A nanobody against a HEAT repeat domain-containing protein

The surface this nanobody covers on its target, a HEAT repeat domain-containing protein, takes in the N-terminal loop, neighbouring helices and the loops beside them. Everything said here about structures and binding comes from computation, not measurement.

Target: MLSYFTDELPPAIQSVIQSPAGTTFEQIANQAVSALTMLDSPDVQSTAGQSVLVFLQGRGDSRQQEFVDRALQVMDKFPNYPRPRAAVALQALKTLAQKAS

Starting nanobody: QVQLQESGGGSVQAGGSLKLSCAASGRTLRRYAIGWFRQAPGQDREFVATIDKSGSTKYADSVKGRFTISRDNAKNTGYLQMNSLKPEDTAVYYCAAGIIDYSGTRFVALYWGQGTQVTVSS

The two are predicted to dock like this:
């Protein structure tokens, strides 16, 4: 069941999900990758990665939005498995952080 | 950035009702779970209720049957209907927008409102 208390996200991730409107989609993704790779816990990485992807939903162009939505759908296939969820989130954010040609 | 603003707090006699609102700006709430929490002076913040993005609800045992959480994504607003209020419900009530973690057992608050006071007399 749901916890009676909340966890706080790592400070670097909190900063990412409060990015101002002028911050580009790729800048947000790159900052998130940097913050996630510094974390040792798949539990925390999964939650942090999910929060960034949810923050990115509805931003960027339609291709970027579809990619973010699909990444979240893939994560949802692993409801009790933080390691594969963290891996999906990190790989998706790495892809989003790269400049499109 | 999500900004959350609670409203609907106030003073009421025991047995009365209040409806709290949590209006969001800056982003749509529809992709977030919404949670209500409360804090009485000198106490830790306590879970009250959550509603996930699909509309599934959970309640603290102390409020089950008396409180109802709901959401209206078109108005970008969450609600907490509080009936049969007791003096023990006196607290500052906070809304939060967040996610349910991978296990489905934790609400992870990403954005908090500033709080609204609820006071139940007698």
């Amino acid at each position: 069941m749901l916890s009676y208390f909340t966890d706080e996200l790592p400070p670097a991730i909190q900063s990412v999900i409060q990015s101002p409107a002028g911050t580009t989609f790729e800048q947000i993704a790159n900052q998130a990758v940097s913050a996630l790779t510094m974390l040792d816990s798949p539990d925390v990485q999964s939650t942090a990665g999910q929060s960034v992807l949810v923050f990115l939903q509805g931003r960027g162009d339609s291709r970027q939005q579809e990619f973010v939505d699909r990444a979240l759908q893939v994560m949802d296939k692993f409801p009790n498995y933080p390691r594969p969820r963290a891996a999906v989130a990190l790989q998706a954010l790495k892809t989003l952080a790269q400049k499109a040609s | 950035q999500v900004q959350l603003q609670e409203s609907g707090g106030g003073s009421v006699q025991a047995g009365g009702s209040l409806k709290l609102s949590c209006a969001a700006s800056g982003r749509t709430l529809r992709r977030y779970a919404i949670g209500w929490f409360r804090q009485a002076p000198g106490q830790d913040r306590e879970f009250v209720a959550t509603i996930d993005k699909s509309g599934s609800t959970k309640y603290a045992d102390s409020v089950k049957g008396r409180f109802t959480i709901s959401r209206d994504n078109a108005k970008n607003t969450g609600y907490l209907q509080m009936n049969s209020l007791k003096p023990e419900d006196t607290a500052v009530y906070y809304c939060a927008a967040g996610i349910i973690d991978y296990s489905g057992t934790r609400f992870v608050a990403l954005y908090w409102g500033q709080g609204t006071q609820v006071t139940v007399s007698s």

Numbering is sequential along each chain, not an antibody scheme. Every swap is made in the nanobody, and each variant is compared with the parent sequence, the best design up to that point.

1. Q: What does swapping Tyr102 to Trp in CDR3 do?

A: Predicted binding is improved, and the swap is kept. Like Tyr, Trp lies against target Asp43, Asn80, Pro82 and Arg85, but it adds a backbone hydrogen bond with Asn80. The larger ring may fill this site better. Elsewhere, binder Asp101 no longer crowds the like-charged Asp43, while binder Thr105 loses a backbone bond to target Ser3.

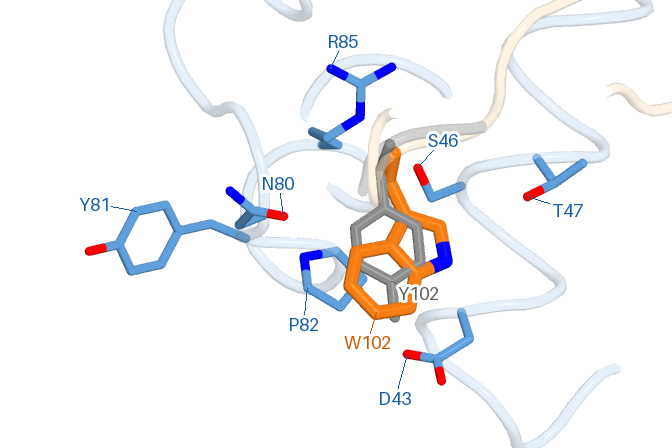
Tyr102 to Trp near Asp43, Asn80 and Pro82, with the old side chain gray, the new one orange and target residues blue. Each close-up shows one of several predicted models, with close polar atoms joined by dashes; some don't hold up in repeat predictions, and the text doesn't count them.

2. Q: What follows from Tyr32 to Phe in CDR1 and Tyr111 to Phe in CDR3?

A: Predicted binding is essentially unchanged, so the parent stays. Phe32 still rests on target Val54. Phe111 gives up a hydrogen bond to the target Ile17 backbone and only grazes Phe55. Neither hydroxyl appears essential here.

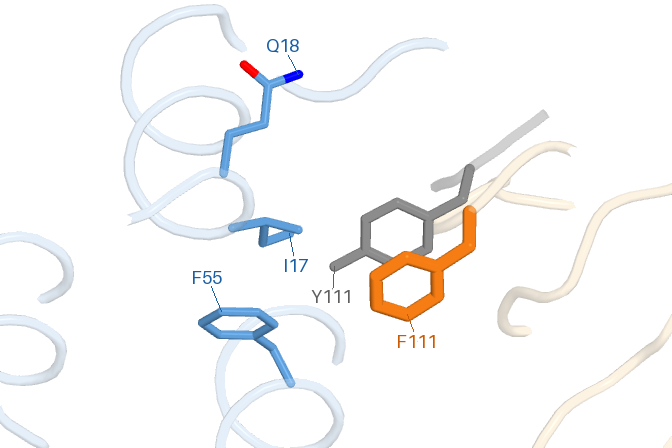
Tyr111 to Phe, with target Ile17, Gln18 and Phe55.

3. Q: How does Tyr32 to Ala fare with Tyr111 to Trp?

A: Predicted affinity increases, and both swaps enter the parent sequence. Ala32 largely lets go of target Val54, while Trp111 trades the Ile17 bond for packing against Val54 and Phe55. Binder Arg27 shifts toward target Gly58, Arg59 and Gly60. The big ring may take over hydrophobic surface that Tyr32 vacates, though neither swap is tested alone.

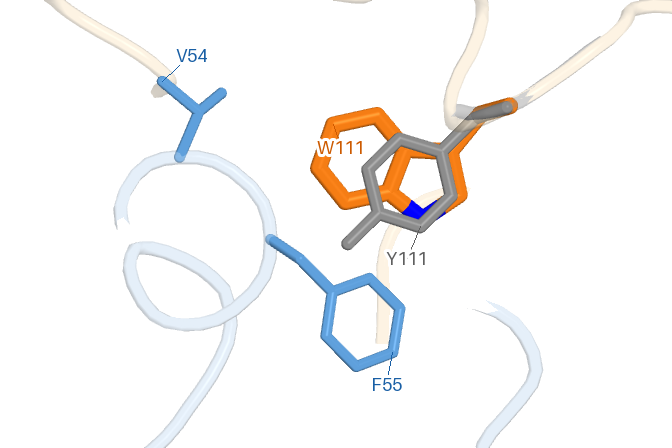
Tyr111 to Trp near target Val54 and Phe55, with the old binder laid onto the new pose.

4. Q: What happens with Leu110 to Asp in CDR3?

A: Predicted binding is greatly reduced. Leu sits among target Ile17, Ser51, Val54 and Phe55, whereas Asp hydrogen-bonds to the Ala12 backbone in a different pose. Burying a charge in that mostly nonpolar patch is probably too costly.

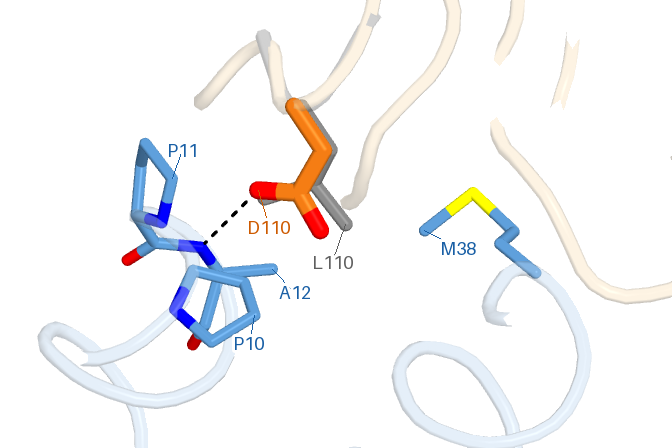
Leu110 to Asp near target Pro11 and Ala12, with the old binder laid onto the new pose.

5. Q: What comes of Arg31 to Tyr in CDR1, plus Thr105 to Met and Trp111 to Tyr in CDR3?

A: The variant is far inferior by the score. Tyr31 hydrogen-bonds to target Gln73 but cannot keep Arg's salt bridge with Asp69. Met105 reaches target Leu2, while Tyr111 leaves Val54 and scarcely meets Phe55. The lost bridge and packing may both contribute.

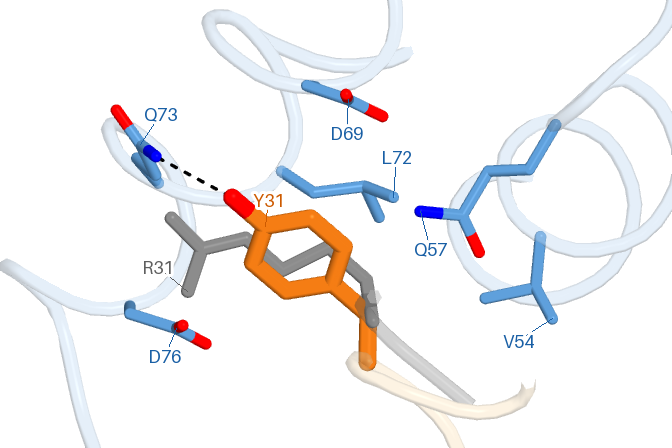
Arg31 to Tyr, with target Gln57, Asp69, Leu72 and Gln73.

6. Q: What about Lys58 to Asn in CDR2, with Thr105 to Met and Trp111 to Tyr?

A: Predicted affinity decreases. Positions 58 and 105 only brush the target's N-terminal loop, before and after. The clearest loss is Trp111's packing on target Val54 and Phe55.

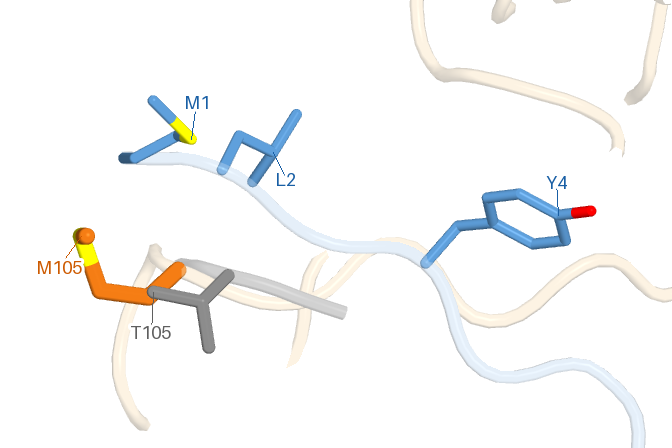
Thr105 to Met, with target Met1, Leu2 and Tyr4.

7. Q: What is the effect of Arg30 to Gly in CDR1, with Gly104 to Asp and Arg106 to Ser in CDR3?

A: Predicted binding is sharply reduced, and the model finds no reliable placement for the nanobody. In the parent, Arg30 forms a salt bridge with target Asp69, while the other two make little or no contact. Losing that bridge or altering the loops' flexibility could be responsible.

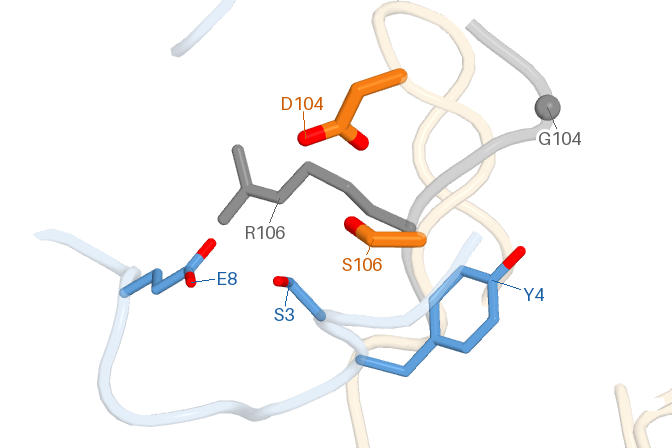
Gly104 to Asp and Arg106 to Ser, overlaid on the parent's pose near target Ser3, Tyr4 and Glu8.

8. Q: How do Lys58 to Asn and Thr105 to Met do by themselves?

A: They leave predicted binding about the same and are not kept. Asn58 has no lasting contact, and Met105 skims target Met1, Leu2 and Ser3. This implicates Trp111 to Tyr, the only additional swap in variant 6, in that variant's decline.

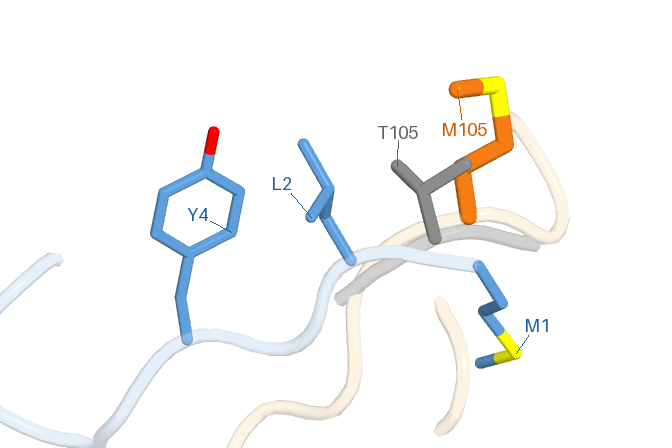
Thr105 to Met beside target Met1, Leu2 and Tyr4.

9. Q: What results from Thr105 to Met with Leu110 to His?

A: This pair is inferior by the score. Met105 leans on target Met1. His110 keeps Leu's contacts with target Ile17 and Ser51 and hydrogen-bonds to the serine, but leaves Val54 and Phe55. Binder Trp111 also loses Val54, so with only Ala at 32, that valine may be too thinly covered.

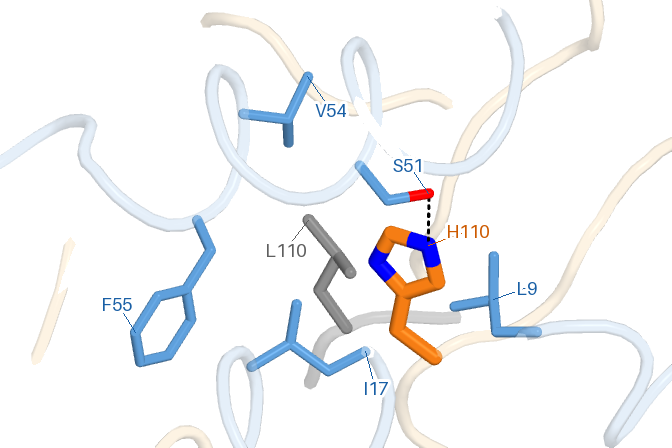
Leu110 to His, with target Ile17, Ser51, Val54 and Phe55.

10. Q: What do Leu29 to Val and Arg30 to Ser in CDR1 do alongside Phe107 to His in CDR3?

A: Predicted affinity decreases steeply, and no dependable pose emerges. In the parent, Leu29 grazes target Gln57, Arg30 pairs with Asp69, and Phe107 lies on Tyr4 with a backbone bond to Phe5. Both variants lacking Arg30 fare badly, but each carries other swaps, so the cause is uncertain.

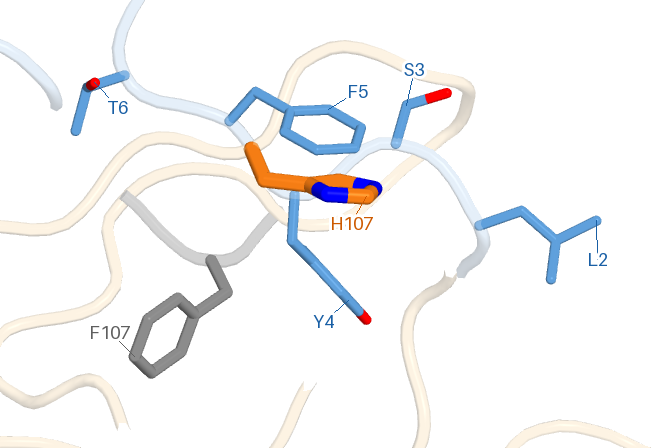
Phe107 to His, overlaid on the parent's pose near target Tyr4 and Phe5.

11. Q: How does Arg31 to Asn fare with Ile99 to Pro in CDR3 and Trp111 to Tyr?

A: Predicted binding is reduced. Asn31 replaces the salt bridge to target Asp69 with a hydrogen bond, and Tyr111 holds Phe55 but not Val54. Pro99 preserves Ile's contacts with target Gln50, Ser51 and Val54, so the other two swaps are likelier causes.

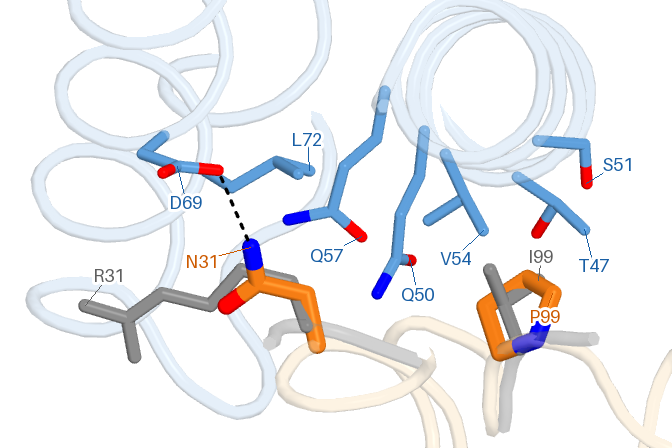
Arg31 to Asn and Ile99 to Pro, with target Gln50, Val54, Gln57 and Asp69.

12. Q: What happens when Arg31 to Tyr, Ala32 to Tyr and Leu110 to His are combined?

A: The variant is superior by the score and becomes the parent sequence. Tyr31 gives up target Asp69 and lies on Gln57 and Gly58. Tyr32 covers Val54 again, His110 hydrogen-bonds to Ser51, and binder Arg27 regains backbone bonds to target Val54, Phe55 and Gln57. Tyr32 may supply the cover missing in variant 9, though credit cannot be divided.

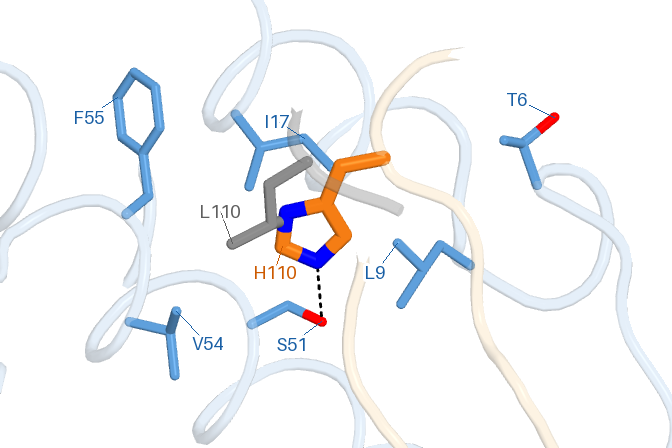
Leu110 to His among target Ile17, Ser51, Val54 and Phe55.

13. Q: What follows from Ser103 to Asp, Arg106 to Ser and Val108 to Leu, all in CDR3?

A: Predicted affinity decreases. Asp103, like Ser, only brushes target Pro79 and Asn80. Ser106 gains a hydrogen bond to target Asp7, and Leu108 adds Asp7 to its contacts with Leu9 and Thr47. These contacts do not explain the decline, though added negative charge near acidic target residues might.

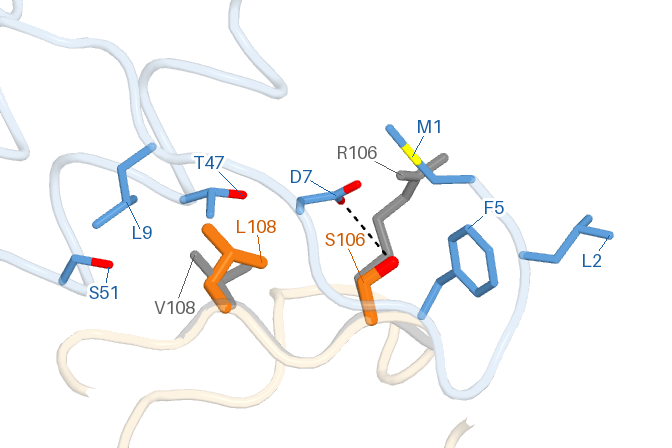
Arg106 to Ser and Val108 to Leu, with target Asp7, Leu9 and Thr47.

14. Q: On this parent, what do Thr105 to Met and Trp111 to Tyr do?

A: Predicted binding is improved, and both are carried forward. Met105 exchanges a backbone bond with target Ser3 for packing on Met1. Tyr111 swaps contact with target Phe55 for a hydrogen bond to the Ile17 backbone. With Tyr32 covering Val54, Trp's bulk may no longer be needed.

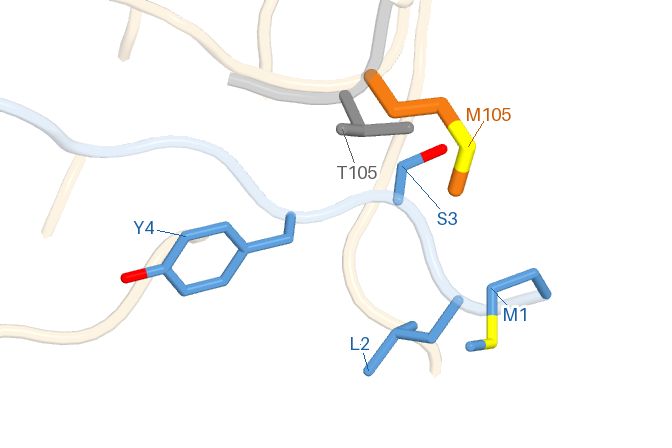
Thr105 to Met, with target Met1, Leu2 and Ser3.

15. Q: What is the effect of Tyr31 to Asn with Trp102 to Tyr?

A: A large reduction in predicted binding follows. Asn31 hydrogen-bonds to target Gln57 but leaves Gly58. Tyr102 keeps the same neighbours and bonds to target Asp43, yet loses the backbone bonds to Asp43 and Asn80. Binder Ile100 also loses its bond to target Gln50. Variant 1 suggests that removing Trp matters, though Asn31 may contribute.

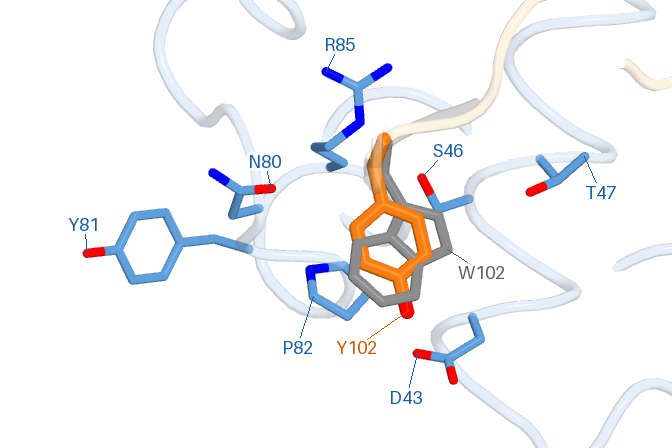
Trp102 to Tyr, with target Asp43, Asn80, Pro82 and Arg85.

16. Q: What about Met105 to Thr with Phe107 to Tyr?

A: Predicted binding is effectively unchanged, and the parent stands. Thr105 touches target Leu2 instead of Met1. Tyr107 settles on target Tyr4 and makes a backbone bond with Phe5, where Phe107 makes only light contact. This loop seems to accept either arrangement.

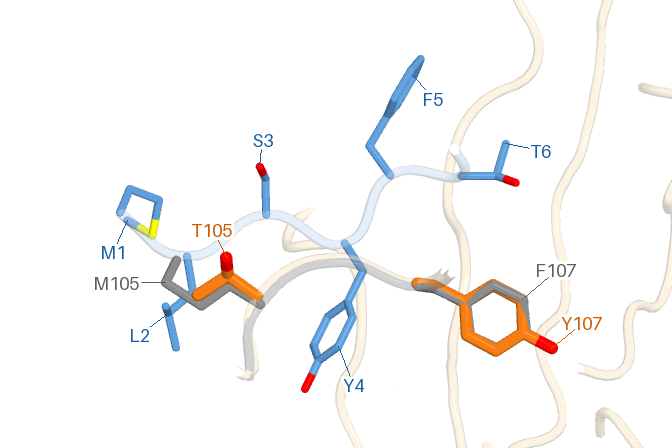
Met105 to Thr and Phe107 to Tyr, with target Met1, Leu2, Tyr4 and Phe5.

The best design overall is variant 14, far superior to the start by the score and with a confidently predicted interface. Its net swaps are Arg31 to Tyr, Tyr102 to Trp, Thr105 to Met and Leu110 to His.

Final nanobody: QVQLQESGGGSVQAGGSLKLSCAASGRTLRYYAIGWFRQAPGQDREFVATIDKSGSTKYADSVKGRFTISRDNAKNTGYLQMNSLKPEDTAVYYCAAGIIDWSGMRFVAHYWGQGTQVTVSS

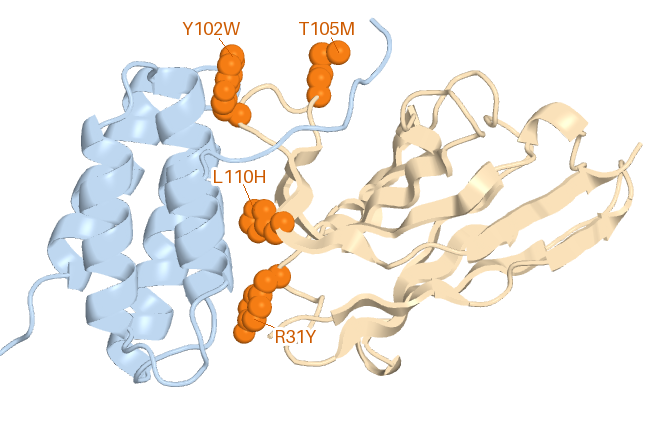
The final complex, with the target pale blue, the binder pale orange and side chains that differ from the start as orange spheres.

What does this target want? The predictions favor Trp at binder position 102, against target Asp43, Asn80, Pro82 and Arg85. They also favor aromatic cover for target Val54, from Trp111 when position 32 is small, or from Tyr32, which leaves Tyr111 free to bond to target Ile17. Position 110 suits an uncharged side chain beside Ile17 and Ser51: Leu, or His in the company of Tyr31 and Tyr32.

In the final model, binder Arg27 grips the backbone of target Val54, Phe55 and Gln57, and binder Arg106 pairs with target Asp7. Nonpolar Ile99 and Val108 rest against the target's central helix, while position 105 accepts Thr or Met. The predictions argue against Asp at 110 and, less firmly, against combinations that remove Arg30 or Arg106 or thin the cover on target Val54.